Design review: a 64-residue minibinder for LolA from Amphritea

The target is the outer membrane lipoprotein carrier protein LolA, from Amphritea; the sequence shown may be one domain of it.

Target sequence: MVFSTVAWSADYKLLESLTTAPETLHGQFTQVKFVQALDARFESSGRFDYQRDRSIRWHTLKPIDNLLTLTPRSISNQQGDTVLSRLDSQDNPVVAVFSDIFFGVMTAQWQTLADYFEMDVQGSKQHWTVTLSPIDQNVAQVVARVELSGDELLRKVLLFEATGDQTTIMFLDPQP

Starting binder sequence: MTEEKKKKLNFYQSYLNNAFFFYGYGDEFIKYMKEHEEEILEYVKDDEEISEFYKKVYEAIKKK

Every structure and every outcome below is a computed prediction; none of it has been measured in an assay.

1. Trial 1 makes one swap, N17L, in the binder's first helix. Following N17L, predicted binding to the target is sharply reduced, and the starting design remains the incumbent. Asn17 has a backbone hydrogen bond to target Gln31, touches target Thr60, and uses its side chain to hydrogen-bond the backbone of target Ile64. Leu17 cannot make that last bond, which may contribute, but the model settles on no reliable placement, so the contacts cannot settle the cause.

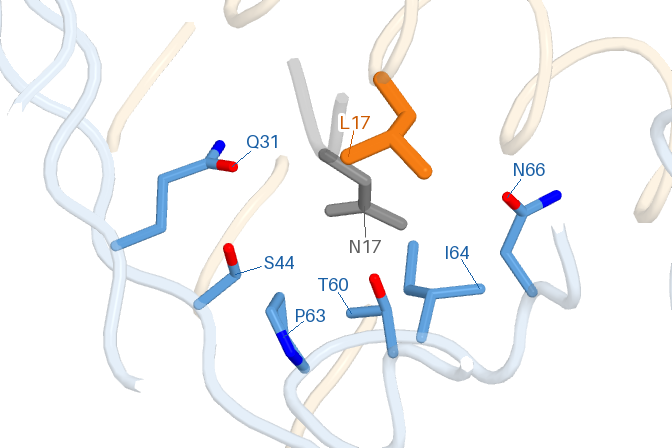
N17L in orange over the old side chain in gray, laid onto the earlier design's pose, with target residues including Gln31, Thr60 and Ile64 in blue. Each close-up shows one of several predicted models, with close polar atoms joined by dashes; the text goes by what most predictions agree on, which may be fewer bonds.

2. Trial 2 changes two neighbors in helix 1. The Y15F/L16F variant of the binder loses a great deal of predicted affinity and is dropped. Tyr15 hydrogen-bonds target Asp165, bonds target Lys33 through its backbone, and rests against target Lys33 and Val35; Leu16 lies on target Phe42. Phe15 has no hydroxyl for Asp165, a likely cost. The variant has no dependable pose, and the two swaps cannot be separated.

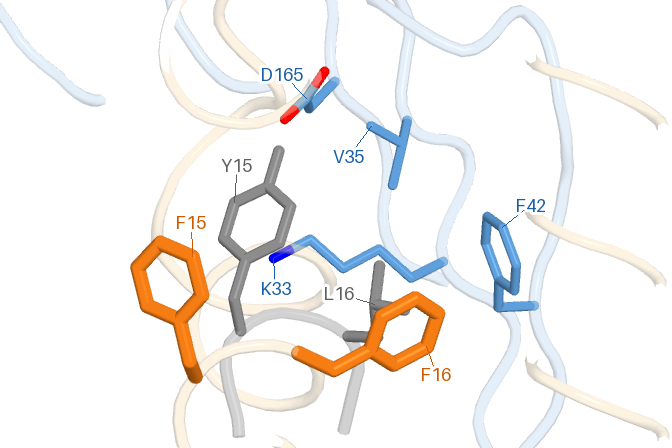
Y15F and L16F laid onto the earlier design's pose, with target Lys33, Val35, Phe42 and Asp165.

3. Trial 3 pairs a helix 1 swap with a helix 3 swap. Binding-wise, the Q13T/Y54E variant is predicted to be badly impaired, and the incumbent stands. Gln13 and Tyr54 both lean on target Ile64. Glu54 would bring a negative charge to that nonpolar side chain, a plausible penalty, though the pose is again unreliable and the share owed to Q13T is unknown.

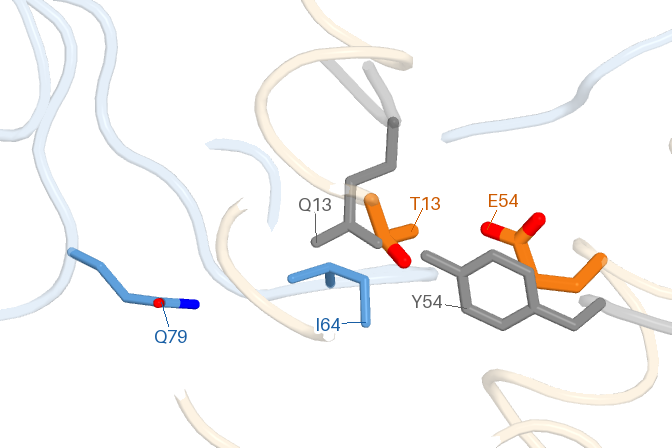
Q13T and Y54E, with target Ile64 and Gln79.

4. Trial 4 swaps one residue in the loop after helix 1. Once A19P is made, the predicted interaction with the target is strengthened, and the swap is carried forward. Ala19 touches only target Thr167, whereas Pro19 reaches target Trp58, Phe102 and Ile169. Binder Phe20 also gains target Val105, while Tyr15 loses Val35 and Phe21 loses Leu68. The larger nonpolar side chain probably suits this greasy patch better than alanine does.

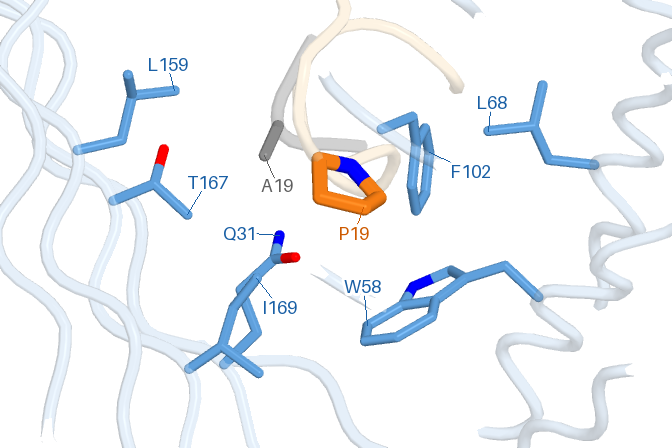
A19P, with target residues including Trp58, Phe102, Thr167 and Ile169.

5. Trial 5 adds two swaps in helix 1 to the proline-bearing incumbent. Following K7F/N17L, predicted binding to the target is enhanced, and both are carried forward. Lys7 has no lasting contact; Phe7 covers target Leu84 and Ser85. Leu17 keeps the backbone hydrogen bond to target Gln31 and trades Thr60 for Pro63 and Ile64. Two nonpolar side chains now meet largely nonpolar surface, a likely benefit, but neither swap can claim it alone. Unlike in trial 1, Leu17 now sits beside Phe7 and Pro19.

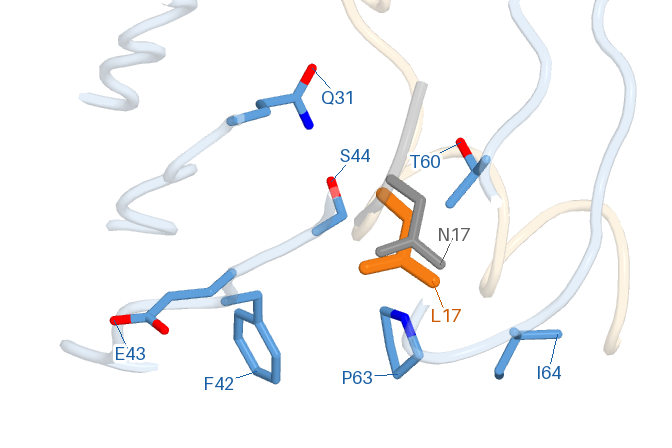
N17L in the proline-bearing design, with target residues including Gln31, Thr60, Pro63 and Ile64.

6. Trial 6 changes two more helix 1 positions. The N10D/Y15P variant of the binder loses much of its predicted affinity and is not kept. Asp10 moves from target Leu84 to Ser85. Pro15 gives up the hydrogen bonds to target Lys33 and Asp165 and the contact with Val35, leaving only a faint touch on Lys33. Losing tyrosine's ring and hydroxyl probably hurts, although N10D may share the blame.

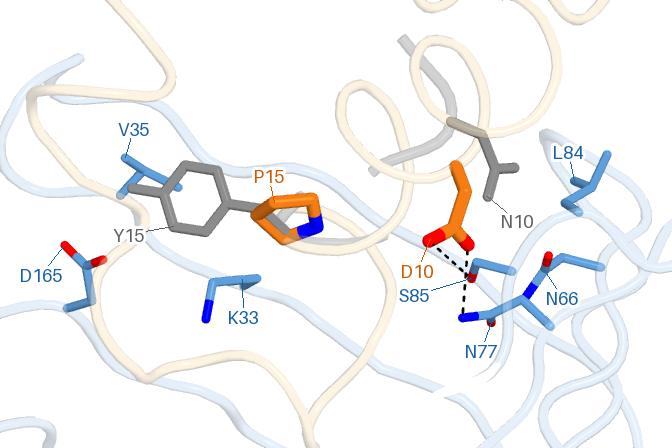
N10D and Y15P, with target residues including Lys33, Val35, Leu84, Ser85 and Asp165.

7. Trial 7 combines a loop swap with one in helix 3. Binding-wise, the F20Y/I61N variant is predicted to be severely impaired, so the incumbent holds. Phe20 sits against target Phe102 and Val105; Tyr20 has only glancing contact with Phe98 and Phe102. Residue 61 makes slight contact with target Leu38 before and after. The added hydroxyl may fit poorly in this nonpolar area, but the whole binder shifts, and that blurs the reading.

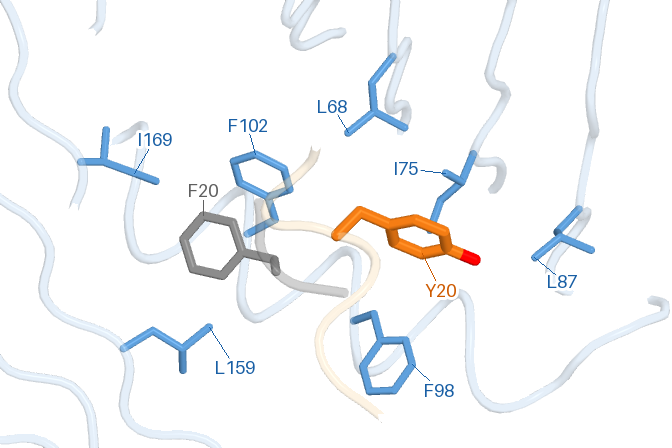
F20Y, with target residues including Phe98, Phe102 and Leu159.

8. Trial 8 swaps one residue in helix 1 and one in helix 3. Once N10Q/F53N is made, the predicted interaction with the target is undermined, and neither swap is kept. Gln10 stays on target Leu84 and adds Gln79, including a backbone hydrogen bond. Phe53, however, covers target Phe42, Pro63 and Ile64, and Asn53 replaces all three with a side-chain hydrogen bond to the backbone of Arg41. Giving up that nonpolar cover is the likelier cost, though the swaps are untested apart.

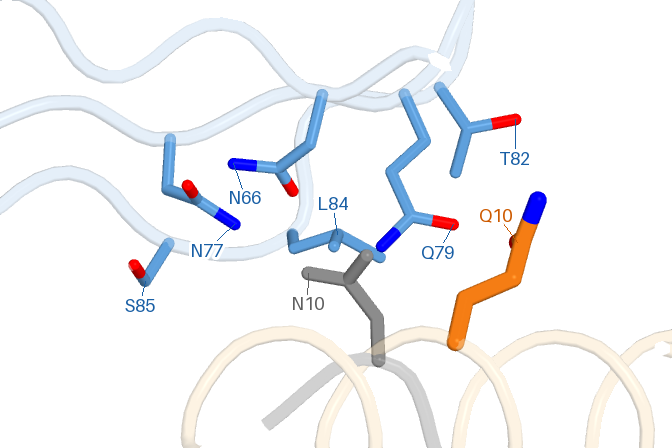
N10Q, with target residues including Gln79, Leu84 and Ser85.

9. Trial 9 changes the loop proline and a helix 2 residue. Following P19T/F29Y, predicted binding to the target is greatly reduced, and the incumbent is unchanged. Pro19 lies against target Trp58, Leu68 and Phe102, while Thr19 has only a passing contact with Lys33. Phe29 touches target Leu38, and Tyr29 has no stable contact. Threonine's polarity may suit the greasy patch badly, but F29Y could also contribute.

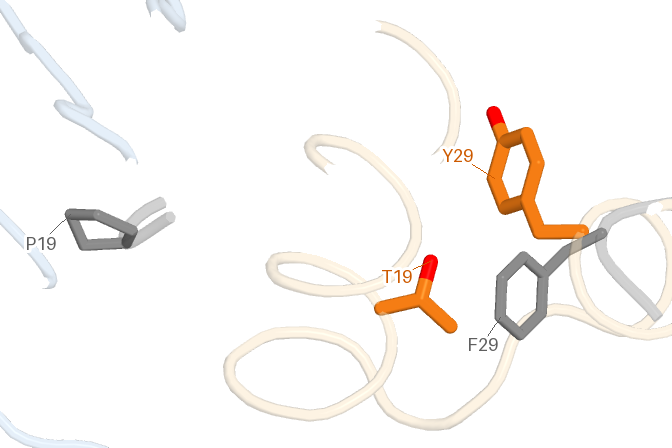
P19T and F29Y, with the old binder laid onto the new pose; no target residue is close enough to be drawn.

10. Trial 10 returns the loop position to its starting residue, alone. The P19A variant of the binder loses affinity heavily in the prediction, and Pro19 stays. Alanine offers less nonpolar surface to target Trp58, Leu68 and Phe102, which probably matters. No trustworthy pose emerges, so its own contacts cannot be read.

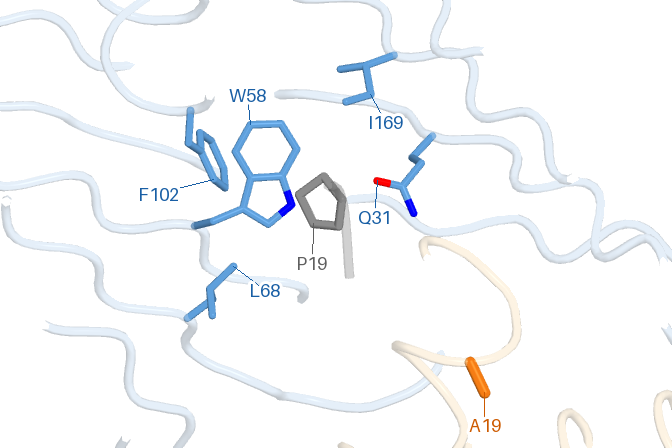
P19A laid onto the earlier design's pose, with target residues including Trp58, Leu68 and Phe102.

11. Trial 11 tests a single larger aromatic in helix 3. Binding-wise, the F53W variant is predicted to be impaired, and Phe53 is retained. Trp53 keeps target Pro63 and Ile64 but loses Phe42. Elsewhere, binder Tyr15 and Leu16 both come away from target Val35, while Asn18 gains a backbone hydrogen bond to Lys33. Tryptophan's extra bulk may be more than this site accommodates.

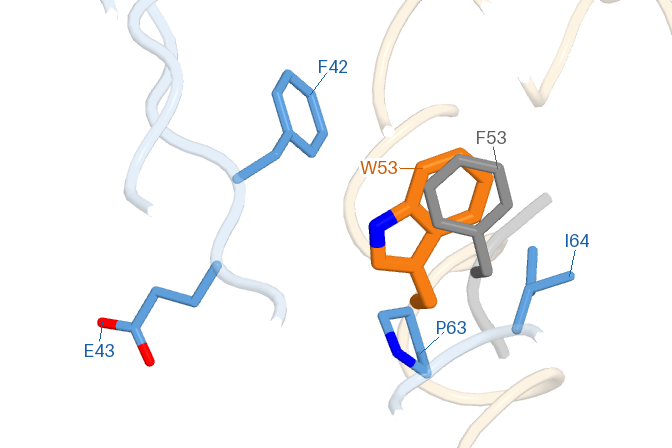
F53W, with target residues including Phe42, Pro63 and Ile64.

12. Trial 12 changes the loop proline and a residue near the binder's C-terminus. Once P19Y/K64L is made, the predicted interaction with the target is strongly undermined, and the incumbent stays. Tyr19 loses target Trp58, Leu68 and Phe102, keeping only slight contact with Lys33. Leu64 exchanges target Ala37 for Leu38. Tyrosine is probably too large for proline's place, but the binder moves as a whole and K64L is not isolated.

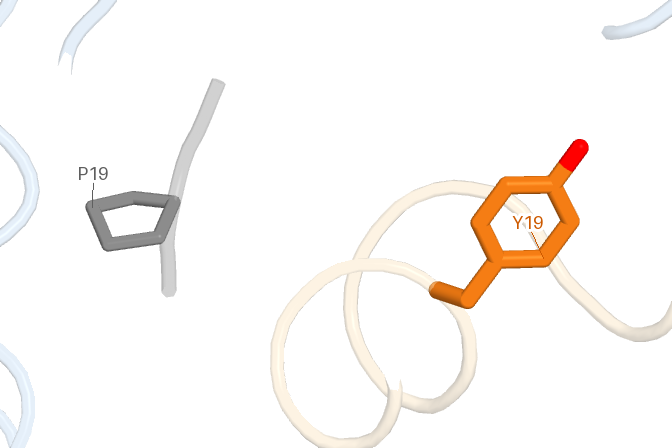
P19Y, with the old binder laid onto the new pose; no target residue is close enough to be drawn.

13. Trial 13 makes one swap in helix 1 and one in helix 2. Following Q13S/G26E, predicted binding to the target is enhanced, and both swaps are carried forward. Ser13 has less contact with target Ile64 than Gln13 has. Glu26 now lies on target Ala37, yet its negative charge is near that of target Asp165. Around them, binder Phe7 reaches Thr82, Asn10 reaches Gln79 and Phe11 reaches Leu84. The contacts do not show which swap helps.

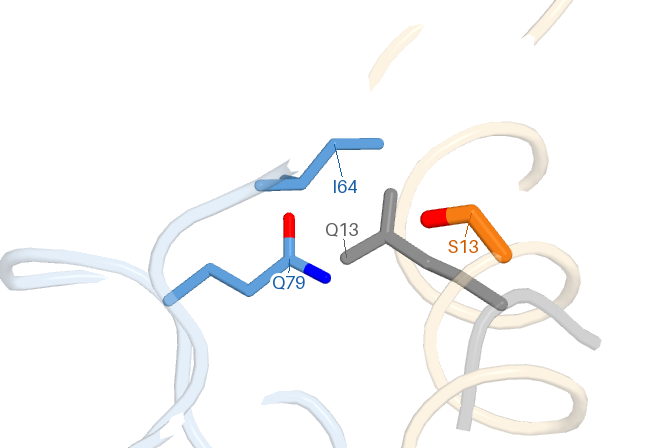
Q13S, with target Ile64 and Gln79.

14. Trial 14 adds a hydroxyl to an aromatic in helix 1. The F11Y variant of the binder roughly keeps its predicted affinity, and with no gain to justify it, the incumbent keeps Phe11. Both side chains rest on target Leu84. The retained aromatic ring probably explains the tolerance.

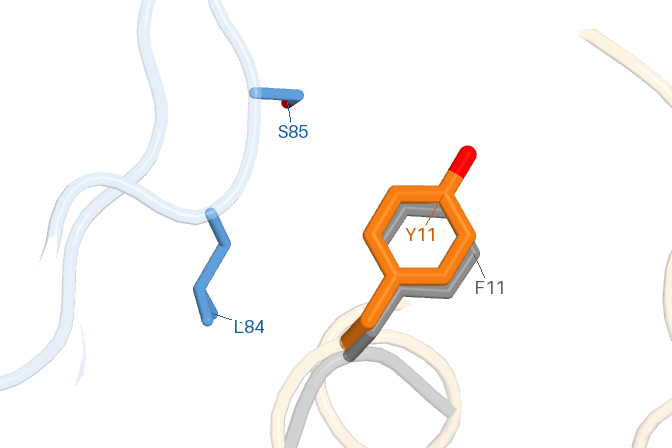
F11Y, with target Leu84 and Ser85.

15. Trial 15 swaps a residue at the end of helix 1's loop side and one in helix 3. Binding-wise, the N18V/E49L variant is predicted to be drastically impaired, and both originals stay. Asn18 hydrogen-bonds target Asn66 and Asn77, bonds Lys33 through its backbone, and touches Leu68. Glu49 lies against target Lys62, its opposite in charge. Valine's side chain cannot hydrogen-bond and leucine carries no charge, so either loss may matter; the pose is too uncertain to apportion them.

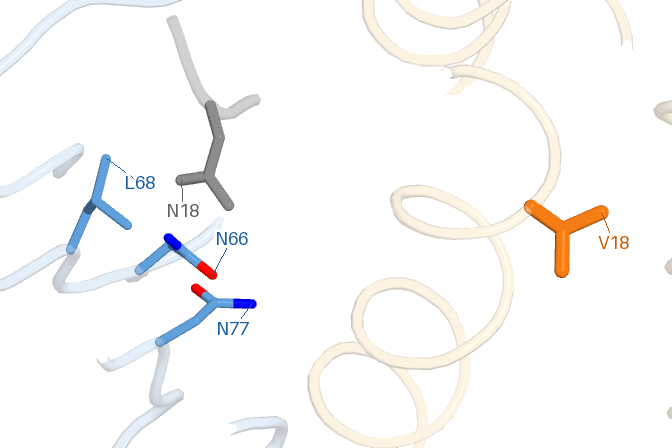
N18V laid onto the earlier design's pose, with target Asn66, Leu68 and Asn77.

16. Trial 16 trims a helix 2 side chain and alters the helix 3 aromatic. Once I30A/F53Y is made, the predicted interaction with the target is undermined, and the incumbent remains. Ala30 loses Ile30's contact with target Leu38, while Tyr53 still meets Phe42, Pro63 and Ile64. Binder Glu26 also leaves Ala37. The smaller alanine is a likely contributor, but the added hydroxyl at 53 is not cleared.

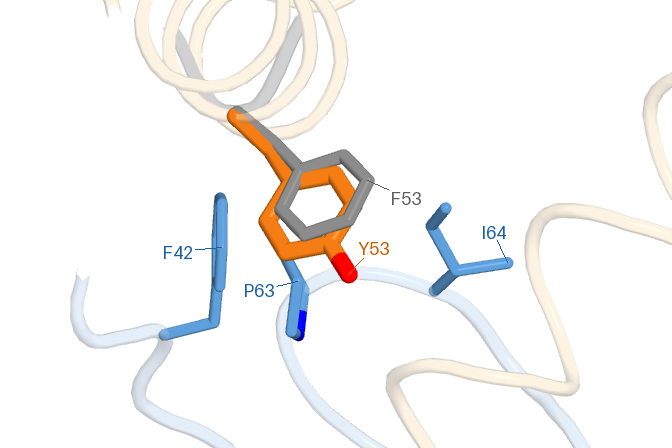
F53Y, with target Phe42, Pro63 and Ile64.

17. Trial 17 places leucine in helix 1 and in helix 3. Following S14L/I50L, predicted binding to the target is essentially unaltered, and neither swap is adopted. Leu14 loses Ser14's hydrogen bond to target Asn77 but touches Asn66, Asn77 and Leu84. Leu50 stays on target Ile64, as Ile50 does. New nonpolar contact may offset the lost hydrogen bond.

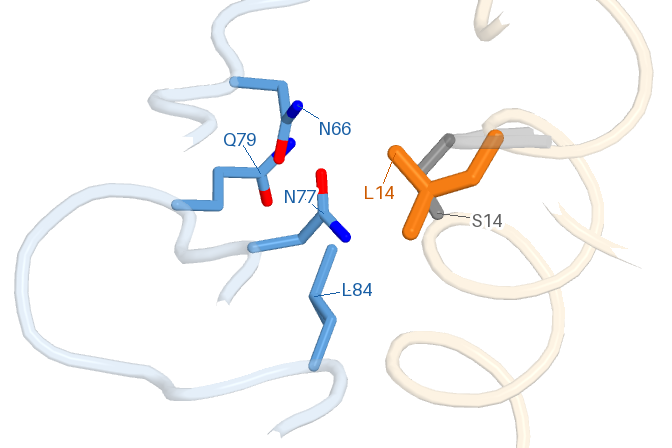
S14L, with target Asn66, Asn77, Gln79 and Leu84.

18. Trial 18 revisits positions 13 and 26. The S13E/E26D variant of the binder loses predicted affinity and is set aside. Glu13 gains contact with target Ile64 and a hydrogen bond to Gln79, yet the result is poorer. Asp26 loses Ala37, perhaps because its side chain is shorter, and Phe11 loses Leu84. Which swap does the harm is unresolved.

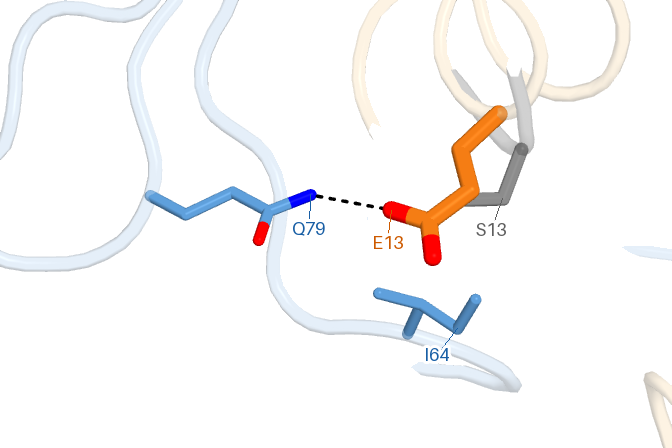
S13E, with target Ile64 and Gln79.

19. Trial 19 alters two adjacent loop aromatics. Binding-wise, the F21Y/F22M variant is predicted to be about unchanged, so the incumbent keeps both phenylalanines. Residue 21 only grazes target Glu161 in either form. Phe22 touches Glu161, while Met22 has no lasting contact, which suggests that this contact contributes little.

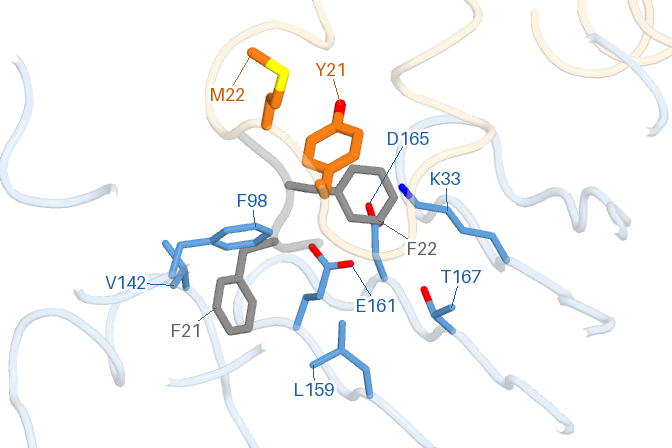
F21Y and F22M, with target residues including Phe98, Leu159 and Glu161.

The overall best is the design adopted in trial 13, carrying K7F, Q13S, N17L, A19P and G26E. It is predicted to bind far better than the starting design.

Final binder sequence: MTEEKKFKLNFYSSYLLNPFFFYGYEDEFIKYMKEHEEEILEYVKDDEEISEFYKKVYEAIKKK

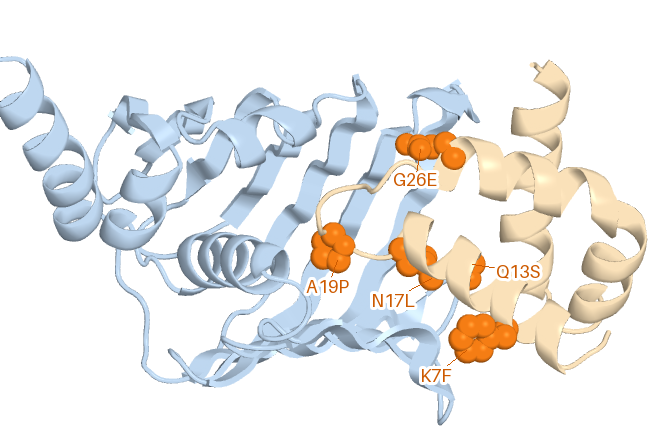
The whole final complex, target in pale blue and binder in pale orange, with side chains that differ from the start as orange spheres.

What this target wants, as far as the predictions favor anything, is nonpolar cover with a few well-placed polar contacts. Position 19 is the clearest case: a compact proline by target Trp58 and Phe102 is favored, alanine alone falls far behind, and threonine and tyrosine fail in pairs. At 53, keep phenylalanine against Phe42, Pro63 and Ile64; tryptophan alone is worse, and asparagine and tyrosine do poorly in company. Phe7 on Thr82 and Leu84, and Leu17 on Pro63 and Ile64, arrive together, so their shares are unknown, and Leu17 without Phe7 and Pro19 does badly. Keep Tyr15, Asn18 and Glu49 near Lys33, Asn66, Asn77 and Lys62, and Ile30 on Leu38, though each is tested only in pairs. Positions 13 and 26 favor serine and glutamate as a pair, without a clear reason. Position 11 accepts tyrosine; 14 and 50 together accept leucine, and 21 and 22 accept their paired changes. Avoid polar or oversized replacements at 19 and loss of phenylalanine at 53, and be wary of charge facing Ile64: glutamate at 54 or 13 appears only in losing pairs.